How does a protein grip a surface made of greasy side chains interspersed with glycine-rich loops? The side chains call for a complementary shape, while the loops offer mostly backbone, whose hydrogen bonds demand precise geometry. That is the problem facing a nanobody against this site on a rhodanese domain-containing protein from Streptosporangiales.

Target sequence: MTPGQARAVAEEFFNGVRPLTQALEVVVYGFKDGYVAWGREPGPEDPFTPPDIAGSGCIVIDGATGAIAIRPLLSPETVAAQWPG

Starting nanobody: QVQLVESGGGLVQAGGSLRLSCAASGSSFIISSSGWYRQAPGKERELVAAIGFFGSINYADSVKGRFTISRDNAKNTVYLQMNSLKPEDTAVYYCNFLIFTSRGGILVGRHYWGKGTPVTVSS

Predicted structure:
Amino acid sequence: MTPGQARAVAEEFFNGVRPLTQALEVVVYGFKDGYVAWGREPGPEDPFTPPDIAGSGCIVIDGATGAIAIRPLLSPETVAAQWPG
Amino acid sequence: QVQLVESGGGLVQAGGSLRLSCAASGSSFIISSSGWYRQAPGKERELVAAIGFFGSINYADSVKGRFTISRDNAKNTVYLQMNSLKPEDTAVYYCNFLIFTSRGGILVGRHYWGKGTPVTVSS
């Protein structure tokens, strides 16, 4: 799976039902066995909105199979180091 | 494979409340997002509210503070609580689920739409 393919999957996962004006920023981090991806609110344009920390998570896209796994929102390096655990 | 069951709706006076629900049934899928759209006669379908897998929520400006989207992950059900209803809210309301399923060993996202739930708000 290429980085471009992984980004497309992540964009659909996080933004598939959202209009472009309300899209989350999708961040993708590549590692040896796949990709870690998460969505975040765009920059500080809305500073009155508190960060959404409760219930937050990320996905891991397996580079060989394309399978999606759900993981806690930790640094992408930590998520990758614990993968597949 | 995926079936949607909608409930709620009907006729209500301005200032009243309604609660819509929409449940997805099926197996071996991941619901990445769900939401509600509406379409009034002669107008385009517009997003009302959406909720992402990790709980991020967005609303149309016209409904902020009056409508609340929520979900029950155990039942694969999304809800729309509509308070302080106005005649301008009259429309057919459609639930939408974005569901990832395995297809040839690759997960593919697909939109599933409800048949629509009429809501009429009288003045």

Every structure and binding change here is computed, with nothing measured at the bench. Numbering runs sequentially along each chain, without an antibody scheme.

At the start, the nanobody's first binding loop, CDR1, meets target Phe13 and Val17. CDR2 sets Phe53 and Phe54 against a patch that includes target Phe13, Phe14 and Ile70, while CDR3 spans target Glu12 and Ile68. Each mutant is built on the baseline, the best design so far, and compared with it.

What does S102P/I106Y do in CDR3?

Prediction: Modelled binding is essentially unchanged, and the baseline stays. Binder position 102 has no steady contact as serine or proline. Tyr106 rests on target Thr65 and Gly66, where isoleucine only grazes Thr65, but the added contact brings no clear benefit.

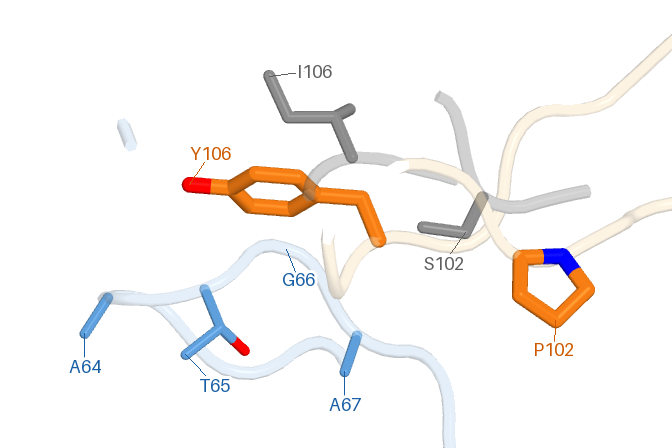
S102P/I106Y beside target Ala64 to Ala67, with old side chains gray, new ones orange and target residues blue. Here and below, any dashes link polar atoms that lie close in one sampled model; the text goes by what most predictions agree on, which may be fewer bonds.

What about F54K/G105A, in CDR2 and CDR3?

Prediction: The mutant is a poorer predicted binder, with no reliable placement on the target. Binder Phe54 normally nestles among target Phe14, Ile59, Ile70 and their neighbors, whereas Gly105 merely brushes target Thr65. A charge in that greasy patch is the likelier culprit, though neither edit is tested alone.

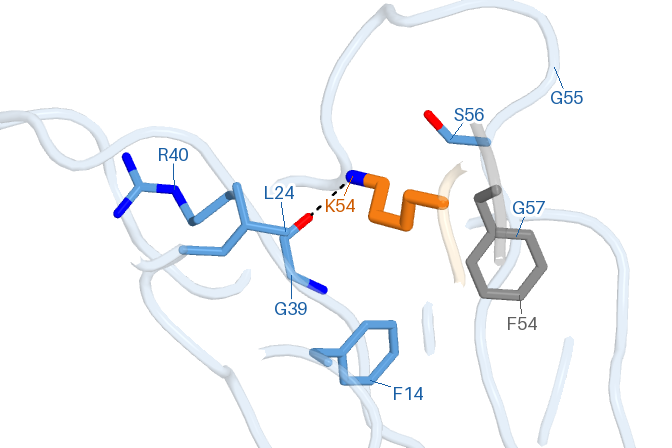
F54K near target Phe14, Leu24 and Gly55 to Gly57.

How does S33P/N58D fare, in CDR1 and CDR2?

Prediction: Computed affinity falls, and the pose becomes uncertain. In the baseline, Ser33 touches target Val17, and Asn58 lies against target Arg18 while hydrogen-bonding to Gln22. Proline restricts the backbone and aspartate lacks asparagine's side-chain donor, so either could be responsible.

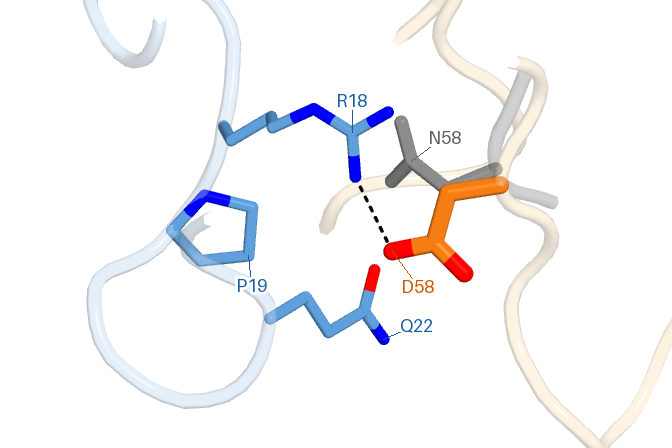
N58D beside target Arg18, Pro19 and Gln22.

What happens with S32F/F53L in the same loops?

Prediction: The modelled interface deteriorates, leaving no trustworthy pose. Both original residues contact target Phe13, with Ser32 also bonding to its backbone. Phenylalanine at 32 may crowd that spot, or leucine at 53 may cover it less well.

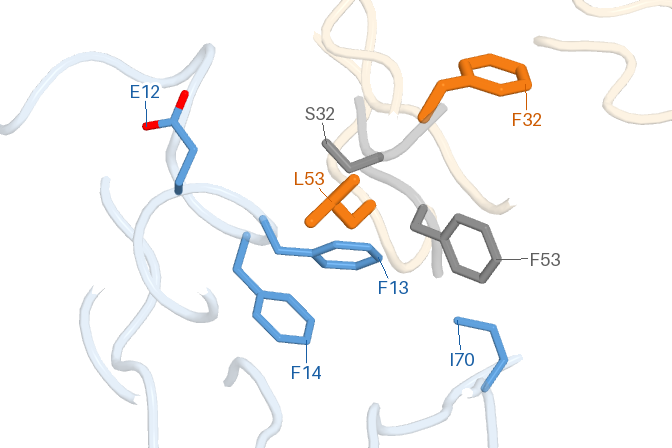
S32F/F53L laid onto the baseline's pose, near target Glu12, Phe13, Phe14 and Ile70.

What does S33N/L107T do in CDR1 and CDR3?

Prediction: Computed affinity rises sharply, making this the new baseline. Asn33 keeps serine's contact with target Val17. Where Leu107 lies on target Ala67 and Ile68, Thr107 meets Val9 and Ile68 and hydrogen-bonds to the Gly66 backbone.

Nearby, binder Phe100 gains target Val9, Ser102 reaches target Gly66, and Gly105 pairs backbones with target Thr65. Binder Tyr37 and His111 lose their bonds to the target backbone. The small, polar threonine may let CDR3 settle differently, although Asn33 could share the credit.

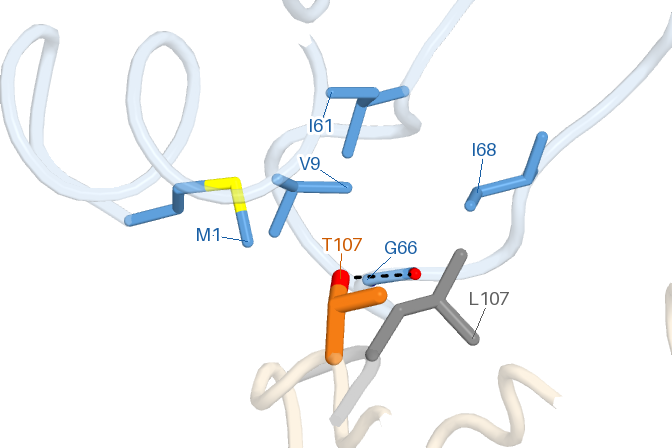
L107T near target Val9, Gly66 and Ile68, with the old binder laid onto the new pose.

How does S56E, in CDR2, compare?

Prediction: The modelled interface improves, and Glu56 joins the baseline. Serine only skims target Arg18, while glutamate lies against target Leu24. Its longer reach may be what helps, since no salt bridge is evident.

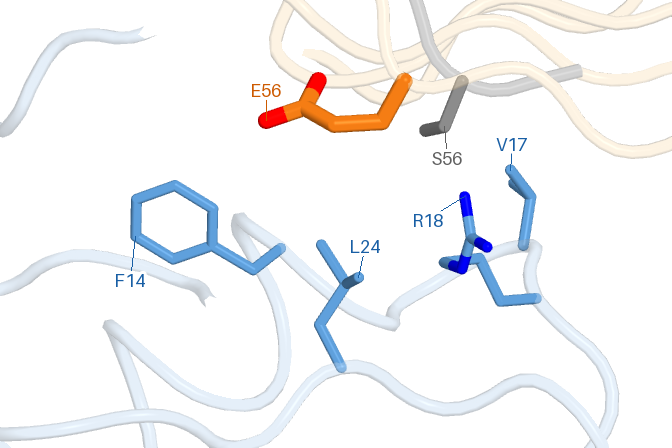
S56E among target Phe14, Val17, Arg18 and Leu24.

What does I106Y do by itself?

Prediction: Expected binding is reduced, so Ile106 stays. The tyrosine only grazes target Thr65 and Gly66, hardly more than isoleucine does. Binder Ser102 gains target Ala67 and Phe54 loses target Ser56, but these shifts offer no clear explanation.

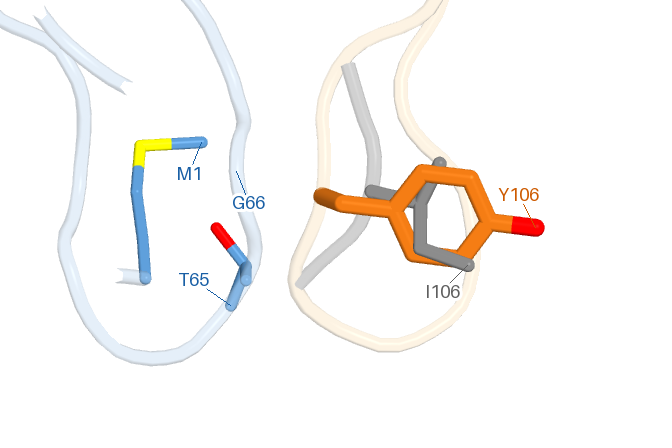
I106Y near target Met1, Thr65 and Gly66.

And T107W, one position along?

Prediction: This is a far poorer predicted binder. Trp107 sits on target Ala67 and Ile68, as leucine does in the starting design, giving up Val9 and the Gly66 hydrogen bond. The neighboring CDR3 contacts gained with S33N/L107T vanish too. Since Asn33 remains, this suggests that threonine supports the loop's arrangement.

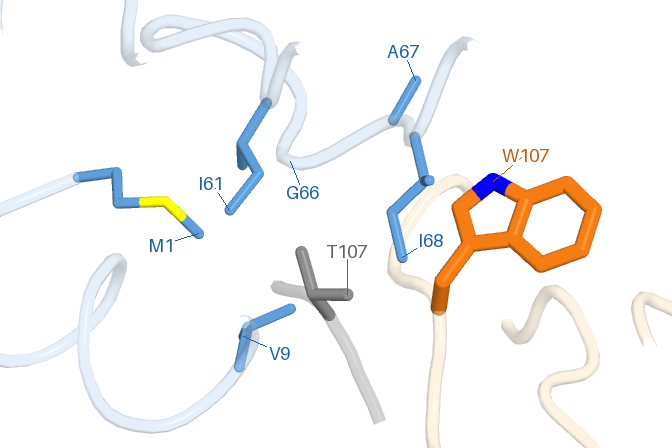
T107W among target Val9, Gly66, Ala67 and Ile68.

How does the CDR3 pair I106Y/G109L fare?

Prediction: Computed affinity falls. Both original residues scarcely reach the target, whereas Tyr106 meets target Gln5 and pairs backbones with Thr65, and Leu109 leans on target Glu12. However, binder Ser32 and Asn33 lose their bonds to the target Phe13 backbone, which may outweigh the gains.

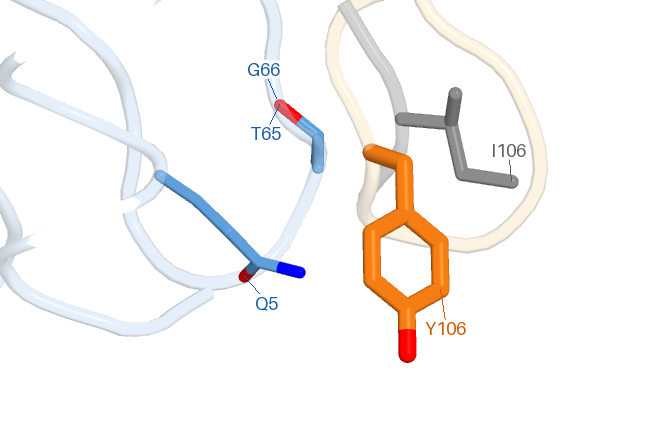
I106Y beside target Gln5, Thr65 and Gly66.

What about I57T/I106Y, spanning CDR2 and CDR3?

Prediction: The modelled interface deteriorates. Binder position 57 only brushes target Arg18 with either side chain, and Tyr106 gains a backbone hydrogen bond to target Thr65. The contacts do not explain the decline.

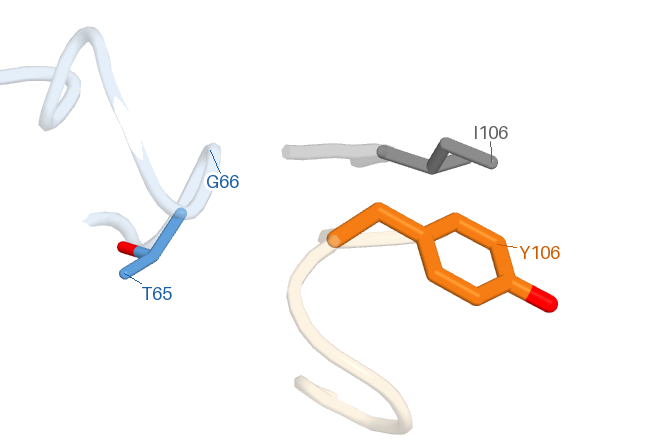
I106Y next to target Thr65 and Gly66.

What does F100I do in CDR3?

Prediction: Expected binding is greatly reduced. Phe100 bridges target Val9, Glu12 and Phe13 on the helix and Ile68 on a strand, while isoleucine keeps only Ile68. Binder Ile30 and Ser32 also lose interactions with target Phe13. The broad ring apparently fills a space that a smaller, branched side chain cannot.

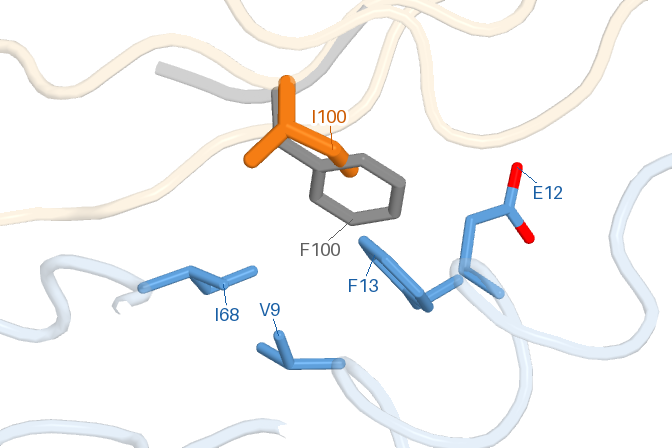
F100I among target Val9, Glu12, Phe13 and Ile68.

How does I30V/E56P, in CDR1 and CDR2, compare?

Prediction: It makes a poorer predicted binder. Shortening Ile30 keeps target Ile68 but loses Phe13, and Pro56 trades target Leu24 for Arg18. Binder Phe54 also slips off target Ile59. Thinner hydrophobic packing is a plausible cause, through either edit.

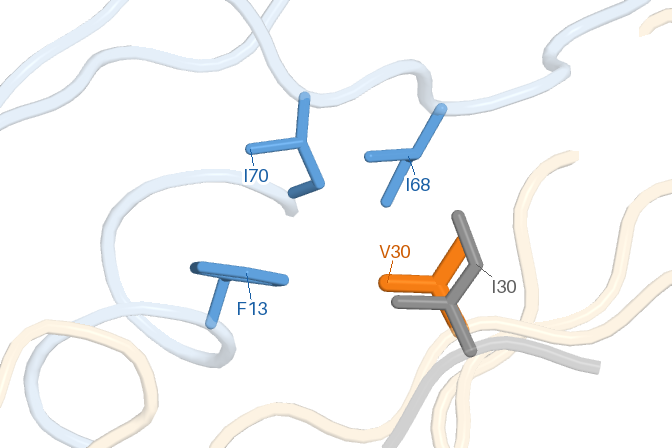
I30V near target Phe13, Ile68 and Ile70.

What happens with I31V/S102P, in CDR1 and CDR3?

Prediction: Modelled binding is about the same, so neither edit is kept. Binder position 31 makes no lasting contact either way. Pro102 retains target Gly66 and replaces serine's hydrogen bond to the Ala67 backbone with packing, perhaps an even trade.

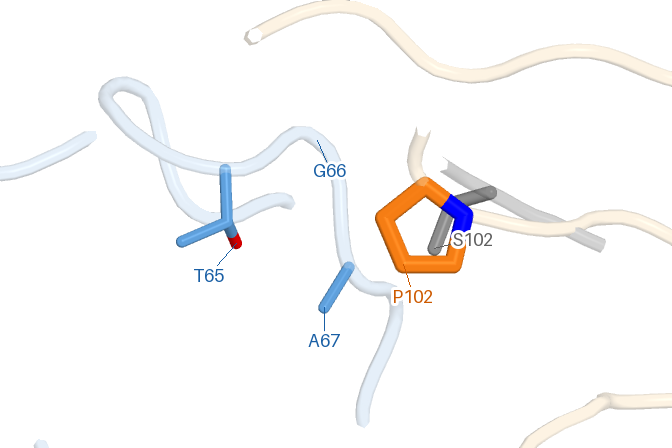
S102P beside target Thr65, Gly66 and Ala67.

How does S32R/N58A fare, in CDR1 and CDR2?

Prediction: The modelled interface deteriorates. Arg32 has no stable contact where serine packs against and bonds to target Phe13. Ala58 still touches target Gln22, but lacks asparagine's hydrogen bond to it and its contact with target Pro19. Binder Ile30 also comes away from target Phe13 and Ile68. As with phenylalanine, bulk at 32 may dislodge CDR1, though the edit at 58 could contribute.

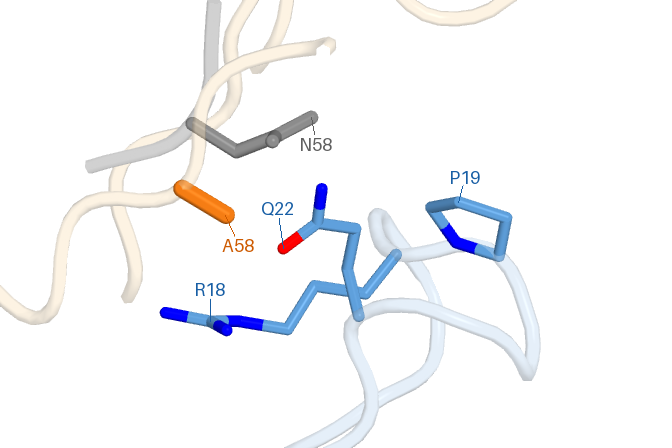
N58A beside target Arg18, Pro19 and Gln22.

What does S102P/I106Y do on the present baseline?

Prediction: Computed affinity rises, and both edits carry forward. Pro102 again rests on target Gly66 and Ala67, while Tyr106 lightly touches target Met1, Thr65 and Gly66. Binder Ile30 gains target Ile70. Ser32 and Asn33 give up their bonds to target Phe13, and Asn33 now bonds to both backbone and side chain of target Glu12.

This pair is neutral in the starting design, and I106Y alone is unfavorable, so the benefit seems to depend on the combination and its surroundings.

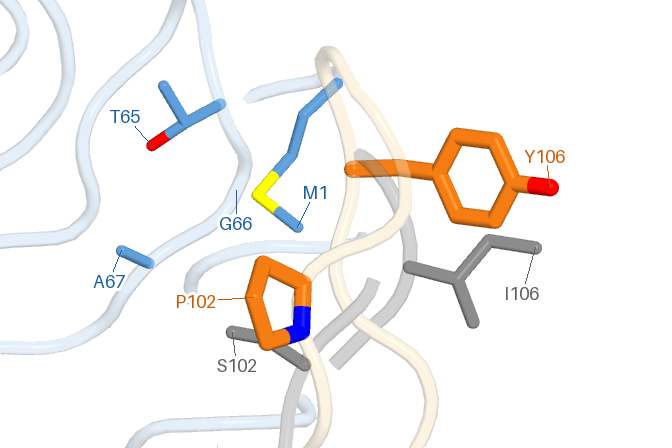
S102P/I106Y near target Met1, Thr65, Gly66 and Ala67.

What about I31V/R103S, in CDR1 and CDR3?

Prediction: Expected binding is reduced, and the baseline stays. Val31 loses isoleucine's faint contact with target Phe13. Arg103 pairs backbones with target Thr65, which Ser103 only skims, and binder Gly104 and Gly105 lose their backbone bonds to the target too. Serine has the same backbone groups as arginine, so a change in loop shape seems likely, though neither edit is isolated.

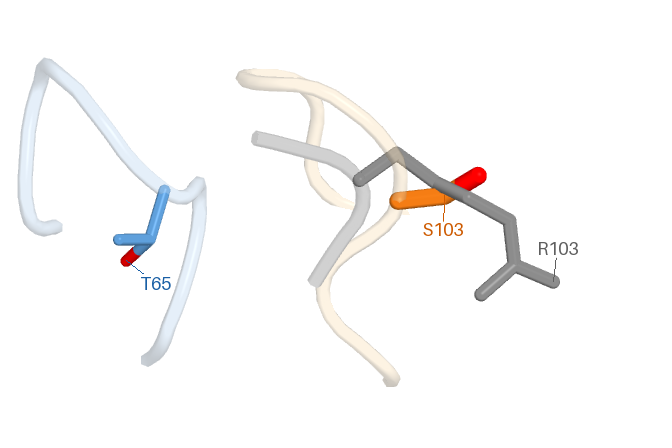
R103S next to target Thr65.

The best design overall carries S33N/S56E/S102P/I106Y/L107T. It is a far better predicted binder than the starting nanobody, and its interface is modelled with confidence.

Final nanobody: QVQLVESGGGLVQAGGSLRLSCAASGSSFIISNSGWYRQAPGKERELVAAIGFFGEINYADSVKGRFTISRDNAKNTVYLQMNSLKPEDTAVYYCNFLIFTPRGGYTVGRHYWGKGTPVTVSS

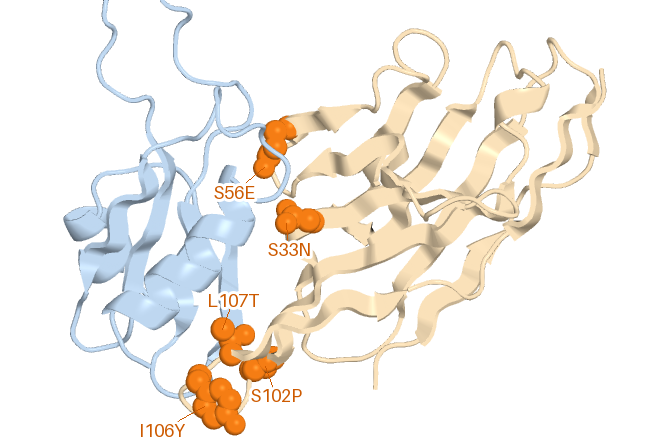
The final complex, with the target pale blue, the binder pale orange and side chains that differ from the start as orange spheres.

So what does this target want? The predictions favor a hydrophobic core in which binder Ile30, Phe53, Phe54 and Phe100 cover target Val9, Phe13, Phe14, Ile68 and Ile70. The clearest evidence supports an aromatic ring at binder position 100 and a small, hydrogen-bonding threonine at 107, with binder residues 103 to 105 pairing backbones with target Ala64 and Thr65. Around that core, they favor a small serine at 32, asparagine at 33 and glutamate at 56, with Pro102 and Tyr106 helping only as a pair in the edited design.

They disfavor shrinking Phe100 or putting bulk at 107. Less certainly, since these edits come in pairs, they also argue against a charge at 54, a large side chain at 32, and replacing Asn58 or Arg103.